Target (periplasmic protein): MHGRLYLIALLLAGPALASEPSRYSYDEAPTDGYMYAVRYKQAKLACESLPDDLEADYAKAMRLTKEANPEFERTFVKGLAADLRWRKPATPEDQHLECDQSQHALRVTVSLARQWFPGAW

Starting binder (nanobody): QVKLQESGGGLVQPGESLTLSCAVSVRNSVIISMGWYRQAPGKQREMVASINIFGEINYLDSVKGRFTVSRDNTKNTVKLQMNSLKPEDTAIYYCNANVAGNNDVRDYWGQGTQVTVSS

The site was largely helical. Target residues Tyr40, Met62, Phe72, Phe76, Val77 and Leu80 offered a hydrophobic surface, accompanied by the charged Lys41, Lys44, Lys66 and Glu73. Target Leu45, Glu48 and the loop from Ala82 to Trp86 extended the site.

All structures and binding effects here are a prediction model's plausible estimates, and none was measured. Residues are numbered sequentially along each chain, not by an antibody scheme, and every change was made in the binder.

## Mutant 1: I53K

I53K replaced a CDR2 isoleucine that rested against target Tyr40, Met62 and Phe76. The change was predicted to strongly disfavor complex formation. No reliable binding pose emerged, probably because a charged lysine is costly to bury among hydrophobic side chains.

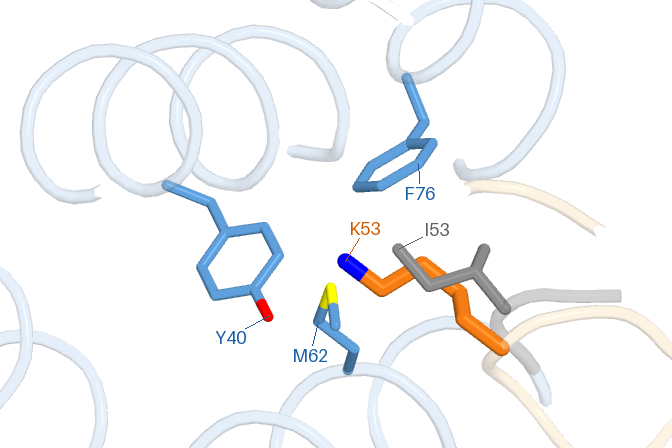
I53K laid onto the earlier pose beside target Tyr40, Met62 and Phe76, with the old side chain gray, the new one orange and target residues blue. These views use one predicted model apiece and draw its polar contacts as dashes; the text follows the consensus of the predictions, so the two can differ.

## Mutant 2: V30G+F54G+E56N+G101N

Binder Val30 had touched target Tyr40, Lys41, Lys44 and Leu80, and binder Phe54 had touched target Met62, Lys66, Phe72, Glu73 and Phe76. Binder Glu56 had paired with target Lys66, and the binder's Gly101 backbone had hydrogen-bonded to target Lys41. For V30G+F54G+E56N+G101N, the model expected binding to fall sharply. The binder could not be placed with confidence. Losing hydrophobic side chains and a salt bridge together was a likely cause.

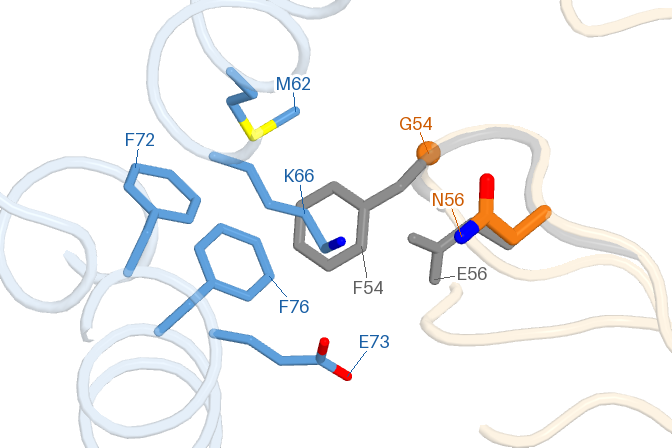
F54G+E56N laid onto the earlier pose beside target Met62, Lys66, Phe72, Glu73 and Phe76.

## Mutant 3: F54W

F54W enlarged the ring lying against target Met62, Lys66, Phe72, Glu73 and Phe76. The model suggested that this left affinity lower than before. Tryptophan kept all of these contacts except Glu73 and added none, so the surface probably fitted the smaller ring better.

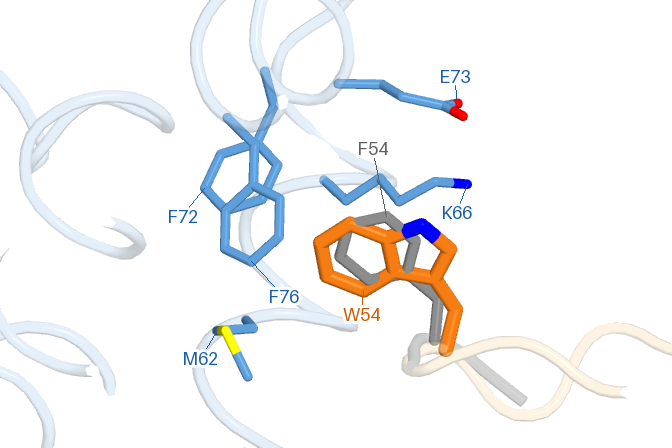
F54W with target Met62, Lys66, Phe72, Glu73 and Phe76.

## Mutant 4: N103R

N103R replaced a CDR3 asparagine that leaned on target Asp83. With this change, the running best was predicted to be roughly matched as a binder, and it stayed in place. Arginine added a salt bridge to Asp83, whose benefit may have been offset by the cost of shedding water and ordering a long side chain.

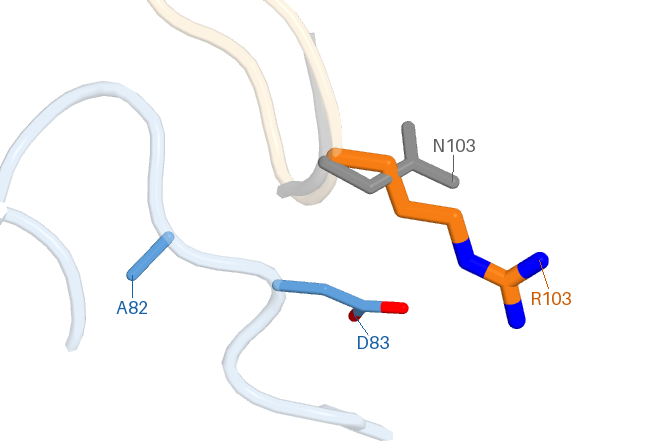
N103R with target Ala82 and Asp83.

## Mutant 5: N28Y+I32F+E56R+N102I

Binder Asn28 had hydrogen-bonded to the backbone of target Leu45, and binder Asn102 to target Lys41, Leu84 and Trp86. Binder Ile32 and Glu56 had met target Leu80 and Lys66, respectively. The predicted affinity for N28Y+I32F+E56R+N102I was compromised.

Binder Phe32 gained target Phe76 and Val77, while binder Arg56 paired with target Glu73 but sat near the like-charged Lys66. The hydrogen bonds to Leu45, Leu84 and Trp86 disappeared, which may have outweighed the added packing.

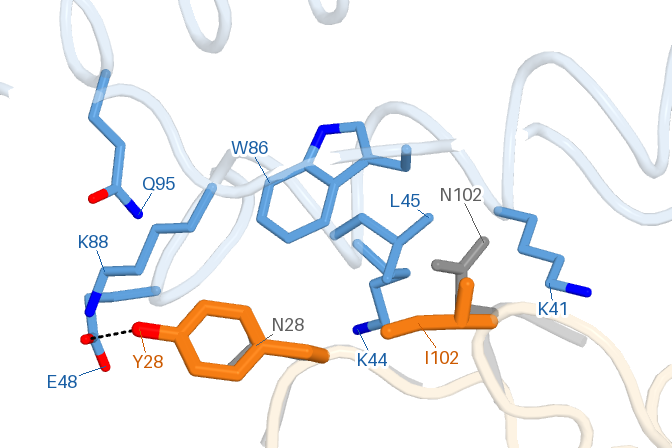
N28Y+N102I with target residues including Lys41, Leu45 and Trp86.

## Mutant 6: R27Q+S29R+N102S+N103L

In the binder, Arg27 had no stable partner, Ser29 grazed target Lys44, and Asn102 and Asn103 engaged the target loop. The R27Q+S29R+N102S+N103L mutant showed greatly reduced binding in the model. Binder Leu103 still touched target Asp83, but binder Ser102 kept only its contact with target Leu45. The lost hydrogen bonds at position 102 were a plausible cause, although that change was not tested alone.

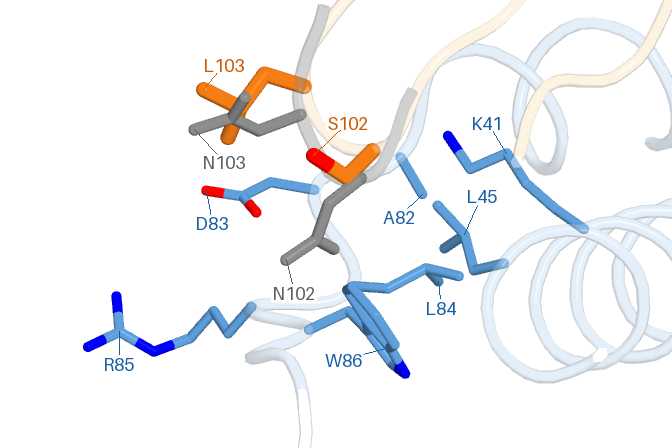
N102S+N103L with target Lys41, Leu45 and Ala82 to Trp86.

## Mutant 7: N28I

N28I replaced the CDR1 asparagine that touched target Leu45 and hydrogen-bonded to its backbone. Complex formation was predicted to be heavily disfavored. Isoleucine still reached Leu45 but lacked the hydrogen bond, and binder Asn102 lost its own contact with Leu45. A branched, nonpolar side chain may have fitted this part of CDR1 poorly.

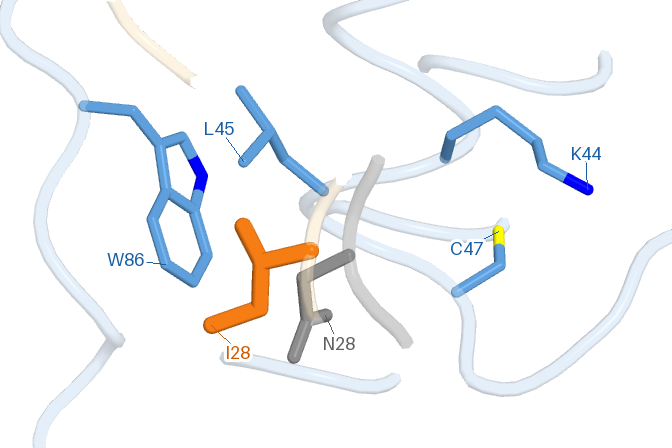
N28I with target Lys44, Leu45, Cys47 and Trp86.

## Mutant 8: R27K

R27K replaced an arginine that had no lasting contact with the target. The model expected binding to hold, and the change was not kept. Lysine only brushed target Glu48, consistent with a peripheral swap that preserved the charge.

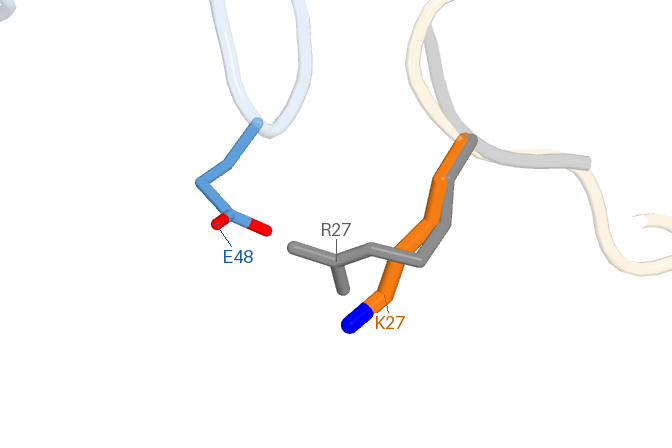
R27K with target Glu48.

## Mutant 9: N28P+S29M+I32L+G101R

N28P+S29M+I32L+G101R altered residues that had met target Leu45, Lys44, Leu80 and Lys41, respectively. The model suggested that affinity stayed about where it was, so the starting design remained the running best. Binder Pro28 lacked the hydrogen bond to Leu45, binder Leu32 gained target Phe76, and binder Arg101 kept the backbone bond to Lys41. Gains and losses may have cancelled.

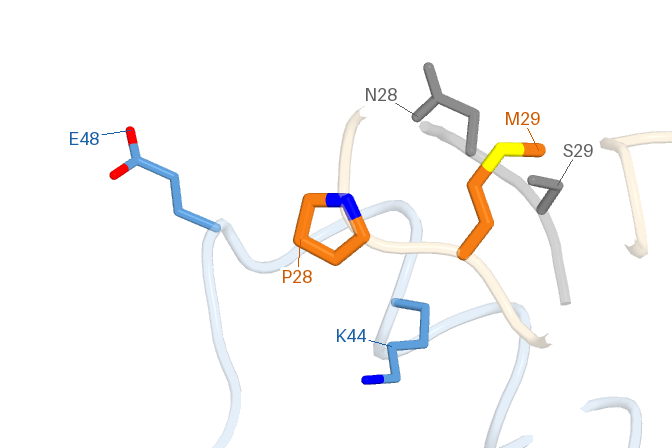
N28P+S29M with target Lys44 and Glu48, the old binder laid onto the new pose.

## Mutant 10: N28G+G101L+N103Q+V105I

N28G+G101L+N103Q+V105I replaced residues that had contacted target Leu45, Lys41, Asp83 and Ala81, respectively. With these changes, the running best was predicted to be outperformed, and all four were carried forward.

Binder Gln103 stayed on Asp83, but the binder's Gly28 and Ile105 only skimmed the target and its Leu101 had no stable partner. Binder Val30 and Asn102 also lost contacts. The contacts therefore did not explain the gain, and no single change could be credited.

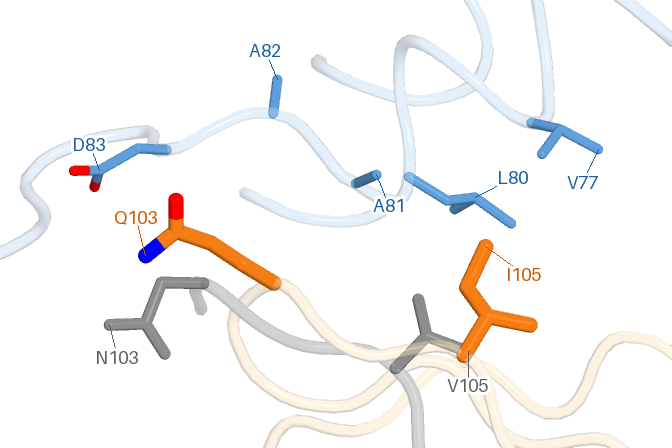
N103Q+V105I with target Val77 and Leu80 to Asp83.

## Mutant 11: S29E+V30G+I32F+I53M

Binder Ser29 had grazed target Lys44, while binder Val30, Ile32 and Ile53 together had covered target Tyr40, Lys41, Met62, Phe76 and Leu80. For S29E+V30G+I32F+I53M, computed affinity was severely compromised. No dependable pose was found. Removing the valine while reshaping the other hydrophobic side chains may have broken up the central packing.

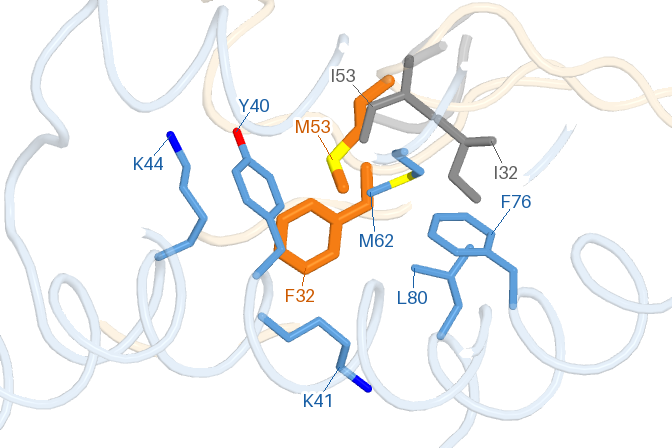
I32F+I53M with target residues including Tyr40, Met62, Phe76 and Leu80.

## Mutant 12: I53F+F54S+N102D+Q103T

Binder Ile53 and Phe54 had shared the surface around target Met62 and Phe76, while binder Asn102 and Gln103 met target Lys41 and Asp83. The I53F+F54S+N102D+Q103T mutant showed much weaker predicted binding. Binder Phe53 exchanged target Tyr40 for Phe72, and binder Ser54 reached only target Met62 and Arg63. A ring at position 53 apparently could not replace the one at 54, although the CDR3 changes may also have contributed.

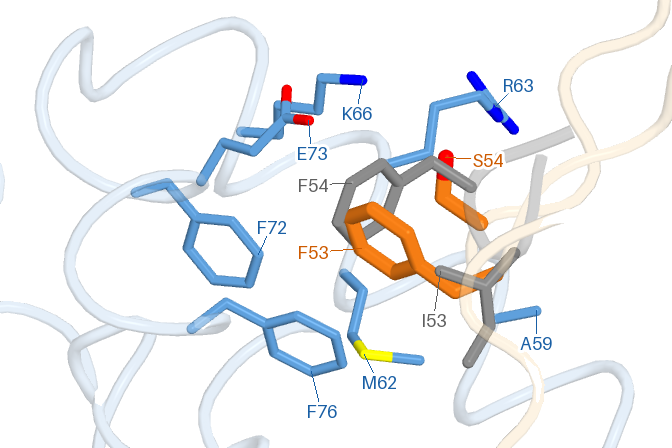
I53F+F54S with target residues including Met62, Arg63, Phe72 and Phe76.

## Mutant 13: G28P

G28P replaced a glycine in light contact with target Lys44 and Leu45. It was predicted to strongly disfavor complex formation. Proline settled against Leu45, and binder Arg27 gained a hydrogen bond to the backbone of target Glu48, so the contacts did not account for the loss. Proline may have constrained the loop, although mutant 9 had tolerated it amid different residues.

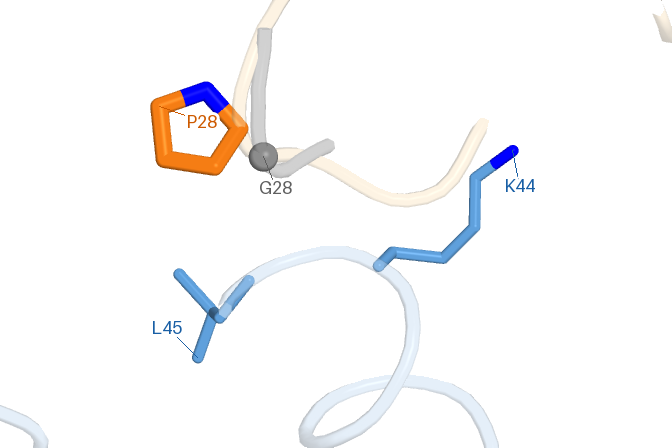
G28P with target Lys44 and Leu45.

## Mutant 14: G28Y+S29G+V30T+Q103Y

Binder Gly28 and Ser29 had brushed target Lys44. Binder Val30 had rested on target Tyr40, Lys41 and Leu80, and binder Gln103 on target Asp83. For G28Y+S29G+V30T+Q103Y, the model expected binding to fall steeply. Binder Tyr28 reached target Leu45 and Trp86, but binder Thr30 kept only Tyr40 and binder Tyr103 left Asp83. A hydroxyl in place of a valine methyl group was one plausible cause.

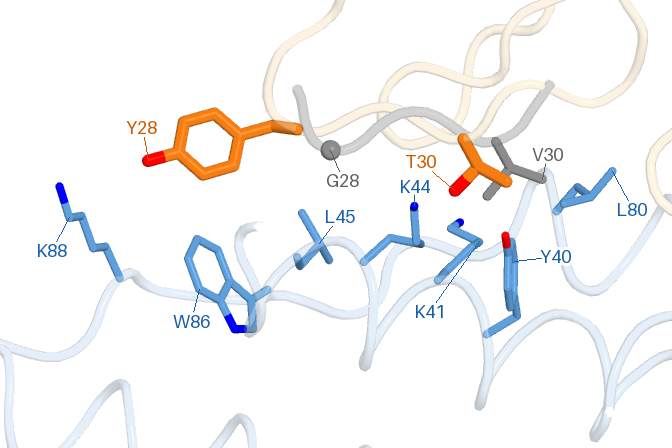
G28Y+V30T with target residues including Tyr40, Leu45, Leu80 and Trp86.

## Mutant 15: I32Y

I32Y replaced a CDR1 isoleucine that touched only target Leu80. The model suggested that this left affinity higher than before, and the mutant became the running best. Tyrosine kept Leu80, extended to target Phe76 and Val77, and hydrogen-bonded to target Glu73. Binder Ile105 also closed against Leu80. The ring probably covered more of the hydrophobic helix face while its hydroxyl found a polar partner.

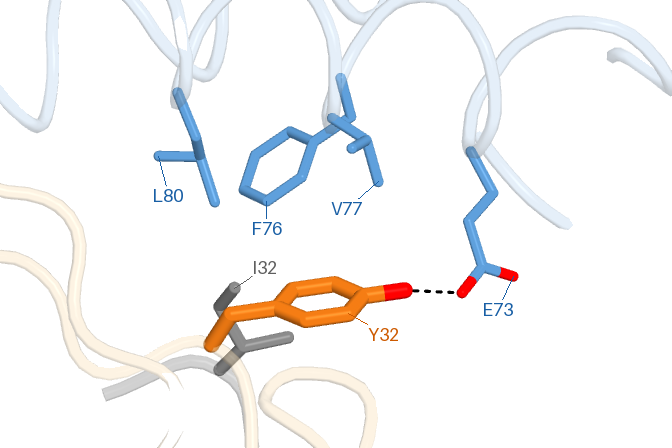
I32Y with target Glu73, Phe76, Val77 and Leu80.

## Mutant 16: R27P+G28P+S29G+I53T

In the running best, binder Arg27 formed a salt bridge with target Glu48, and binder Gly28 and Ser29 skimmed target Lys44. Binder Ile53 lay on target Tyr40, Met62 and Phe76. Against R27P+G28P+S29G+I53T, the running best was predicted to remain by far the better binder.

The pose moved, the salt bridge vanished, binder Thr53 kept only Phe76, and binder Val30 lost its packing. A reshaped CDR1 and a smaller, polar residue at 53 could both have contributed.

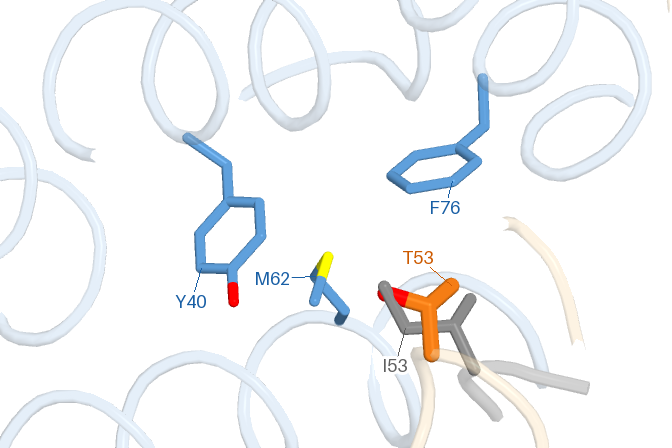
I53T with target Tyr40, Met62 and Phe76.

## Mutant 17: V30M

V30M lengthened the side chain seated against target Tyr40, Lys41 and Leu80. Predicted affinity was badly compromised. Methionine kept those partners and added target Lys44, so lost packing was not the explanation. The space may have suited a compact side chain better than a long, flexible one.

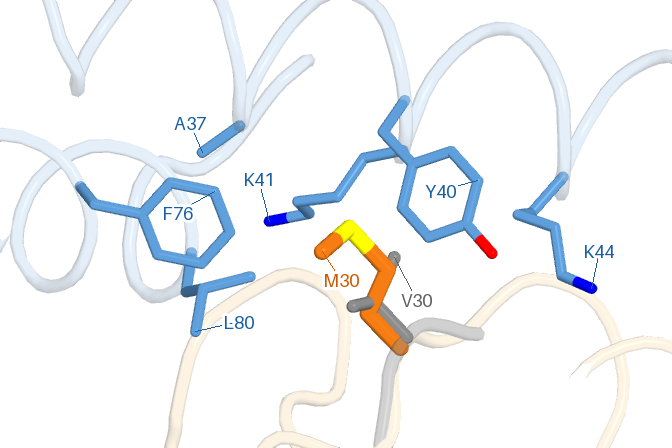
V30M with target residues including Tyr40, Lys41, Lys44 and Leu80.

## Mutant 18: Q103D

Q103D replaced the glutamine resting on target Asp83. The mutant showed essentially unchanged binding in the model and was not carried forward. The new aspartate still touched Asp83 despite their like charges, suggesting that charge mattered little at this position.

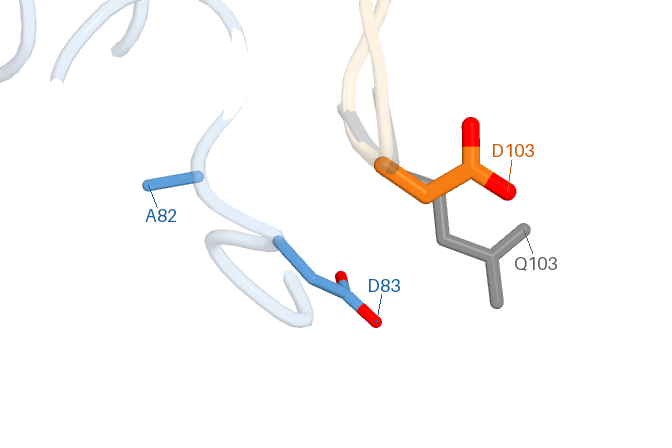
Q103D with target Ala82 and Asp83.

## Mutant 19: G28D+Y32I+N52S+Q103D

Binder Tyr32 had engaged target Glu73, Phe76, Val77 and Leu80, and binder Gln103 had touched target Asp83. Binder Gly28 had grazed target Lys44 and Leu45, and binder Asn52 had grazed Glu73. G28D+Y32I+N52S+Q103D was predicted to greatly disfavor complex formation.

Binder Ile32 kept only Leu80, and the binder's Arg27 salt bridge and its Asn102 bond to target Lys41 were lost. Binder Asp103 paired with Lys41 but lay near the negative Asp83. Reversing I32Y probably explained part of the decline.

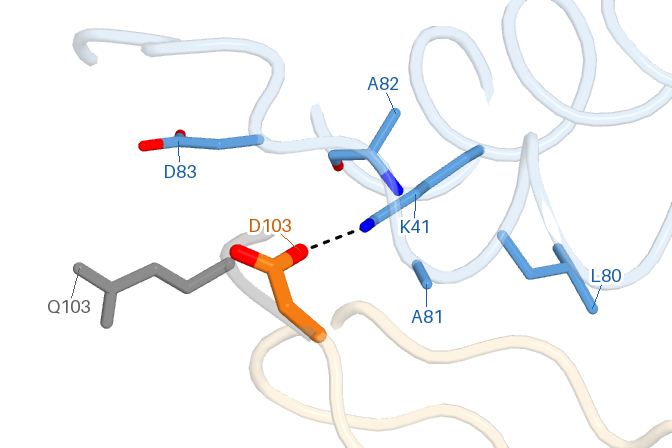
Q103D with target Lys41 and Leu80 to Asp83.

## The best design

The best design was mutant 15, which carried N28G+I32Y+G101L+N103Q+V105I. It was predicted to bind far better than the starting design, with a confidently modelled interface.

Final sequence: QVKLQESGGGLVQPGESLTLSCAVSVRGSVIYSMGWYRQAPGKQREMVASINIFGEINYLDSVKGRFTVSRDNTKNTVKLQMNSLKPEDTAIYYCNANVALNQDIRDYWGQGTQVTVSS

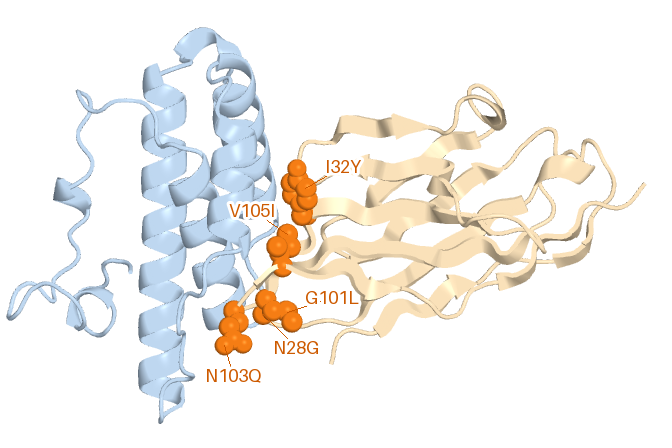
The final complex, with the target pale blue, the binder pale orange and side chains that differ from the start as orange spheres.

## What the target favored

The predictions favored closely fitted side chains at binder positions 30, 32, 53 and 54, covering the hydrophobic surface around target Tyr40, Met62, Phe76 and Leu80. These were a compact valine at 30, an aliphatic isoleucine at 53, phenylalanine at 54, and a tyrosine at 32 that also hydrogen-bonded to target Glu73. I32Y was the only improvement isolated to one change.

Around this core, binder Arg27 and Glu56 paired with target Glu48 and Lys66, and binder Asn102 hydrogen-bonded to the target backbone from Leu84 to Trp86. Every mutant that replaced Asn102 fared worse, though always alongside other changes. Binder position 103 tolerated either charge.

The predictions argued against charge at binder position 53, extra bulk at 30 or 54, and isoleucine or proline as a lone change at 28, where the best design had glycine. They also disfavored every combination that put glycine or a small polar residue at 30, 53 or 54.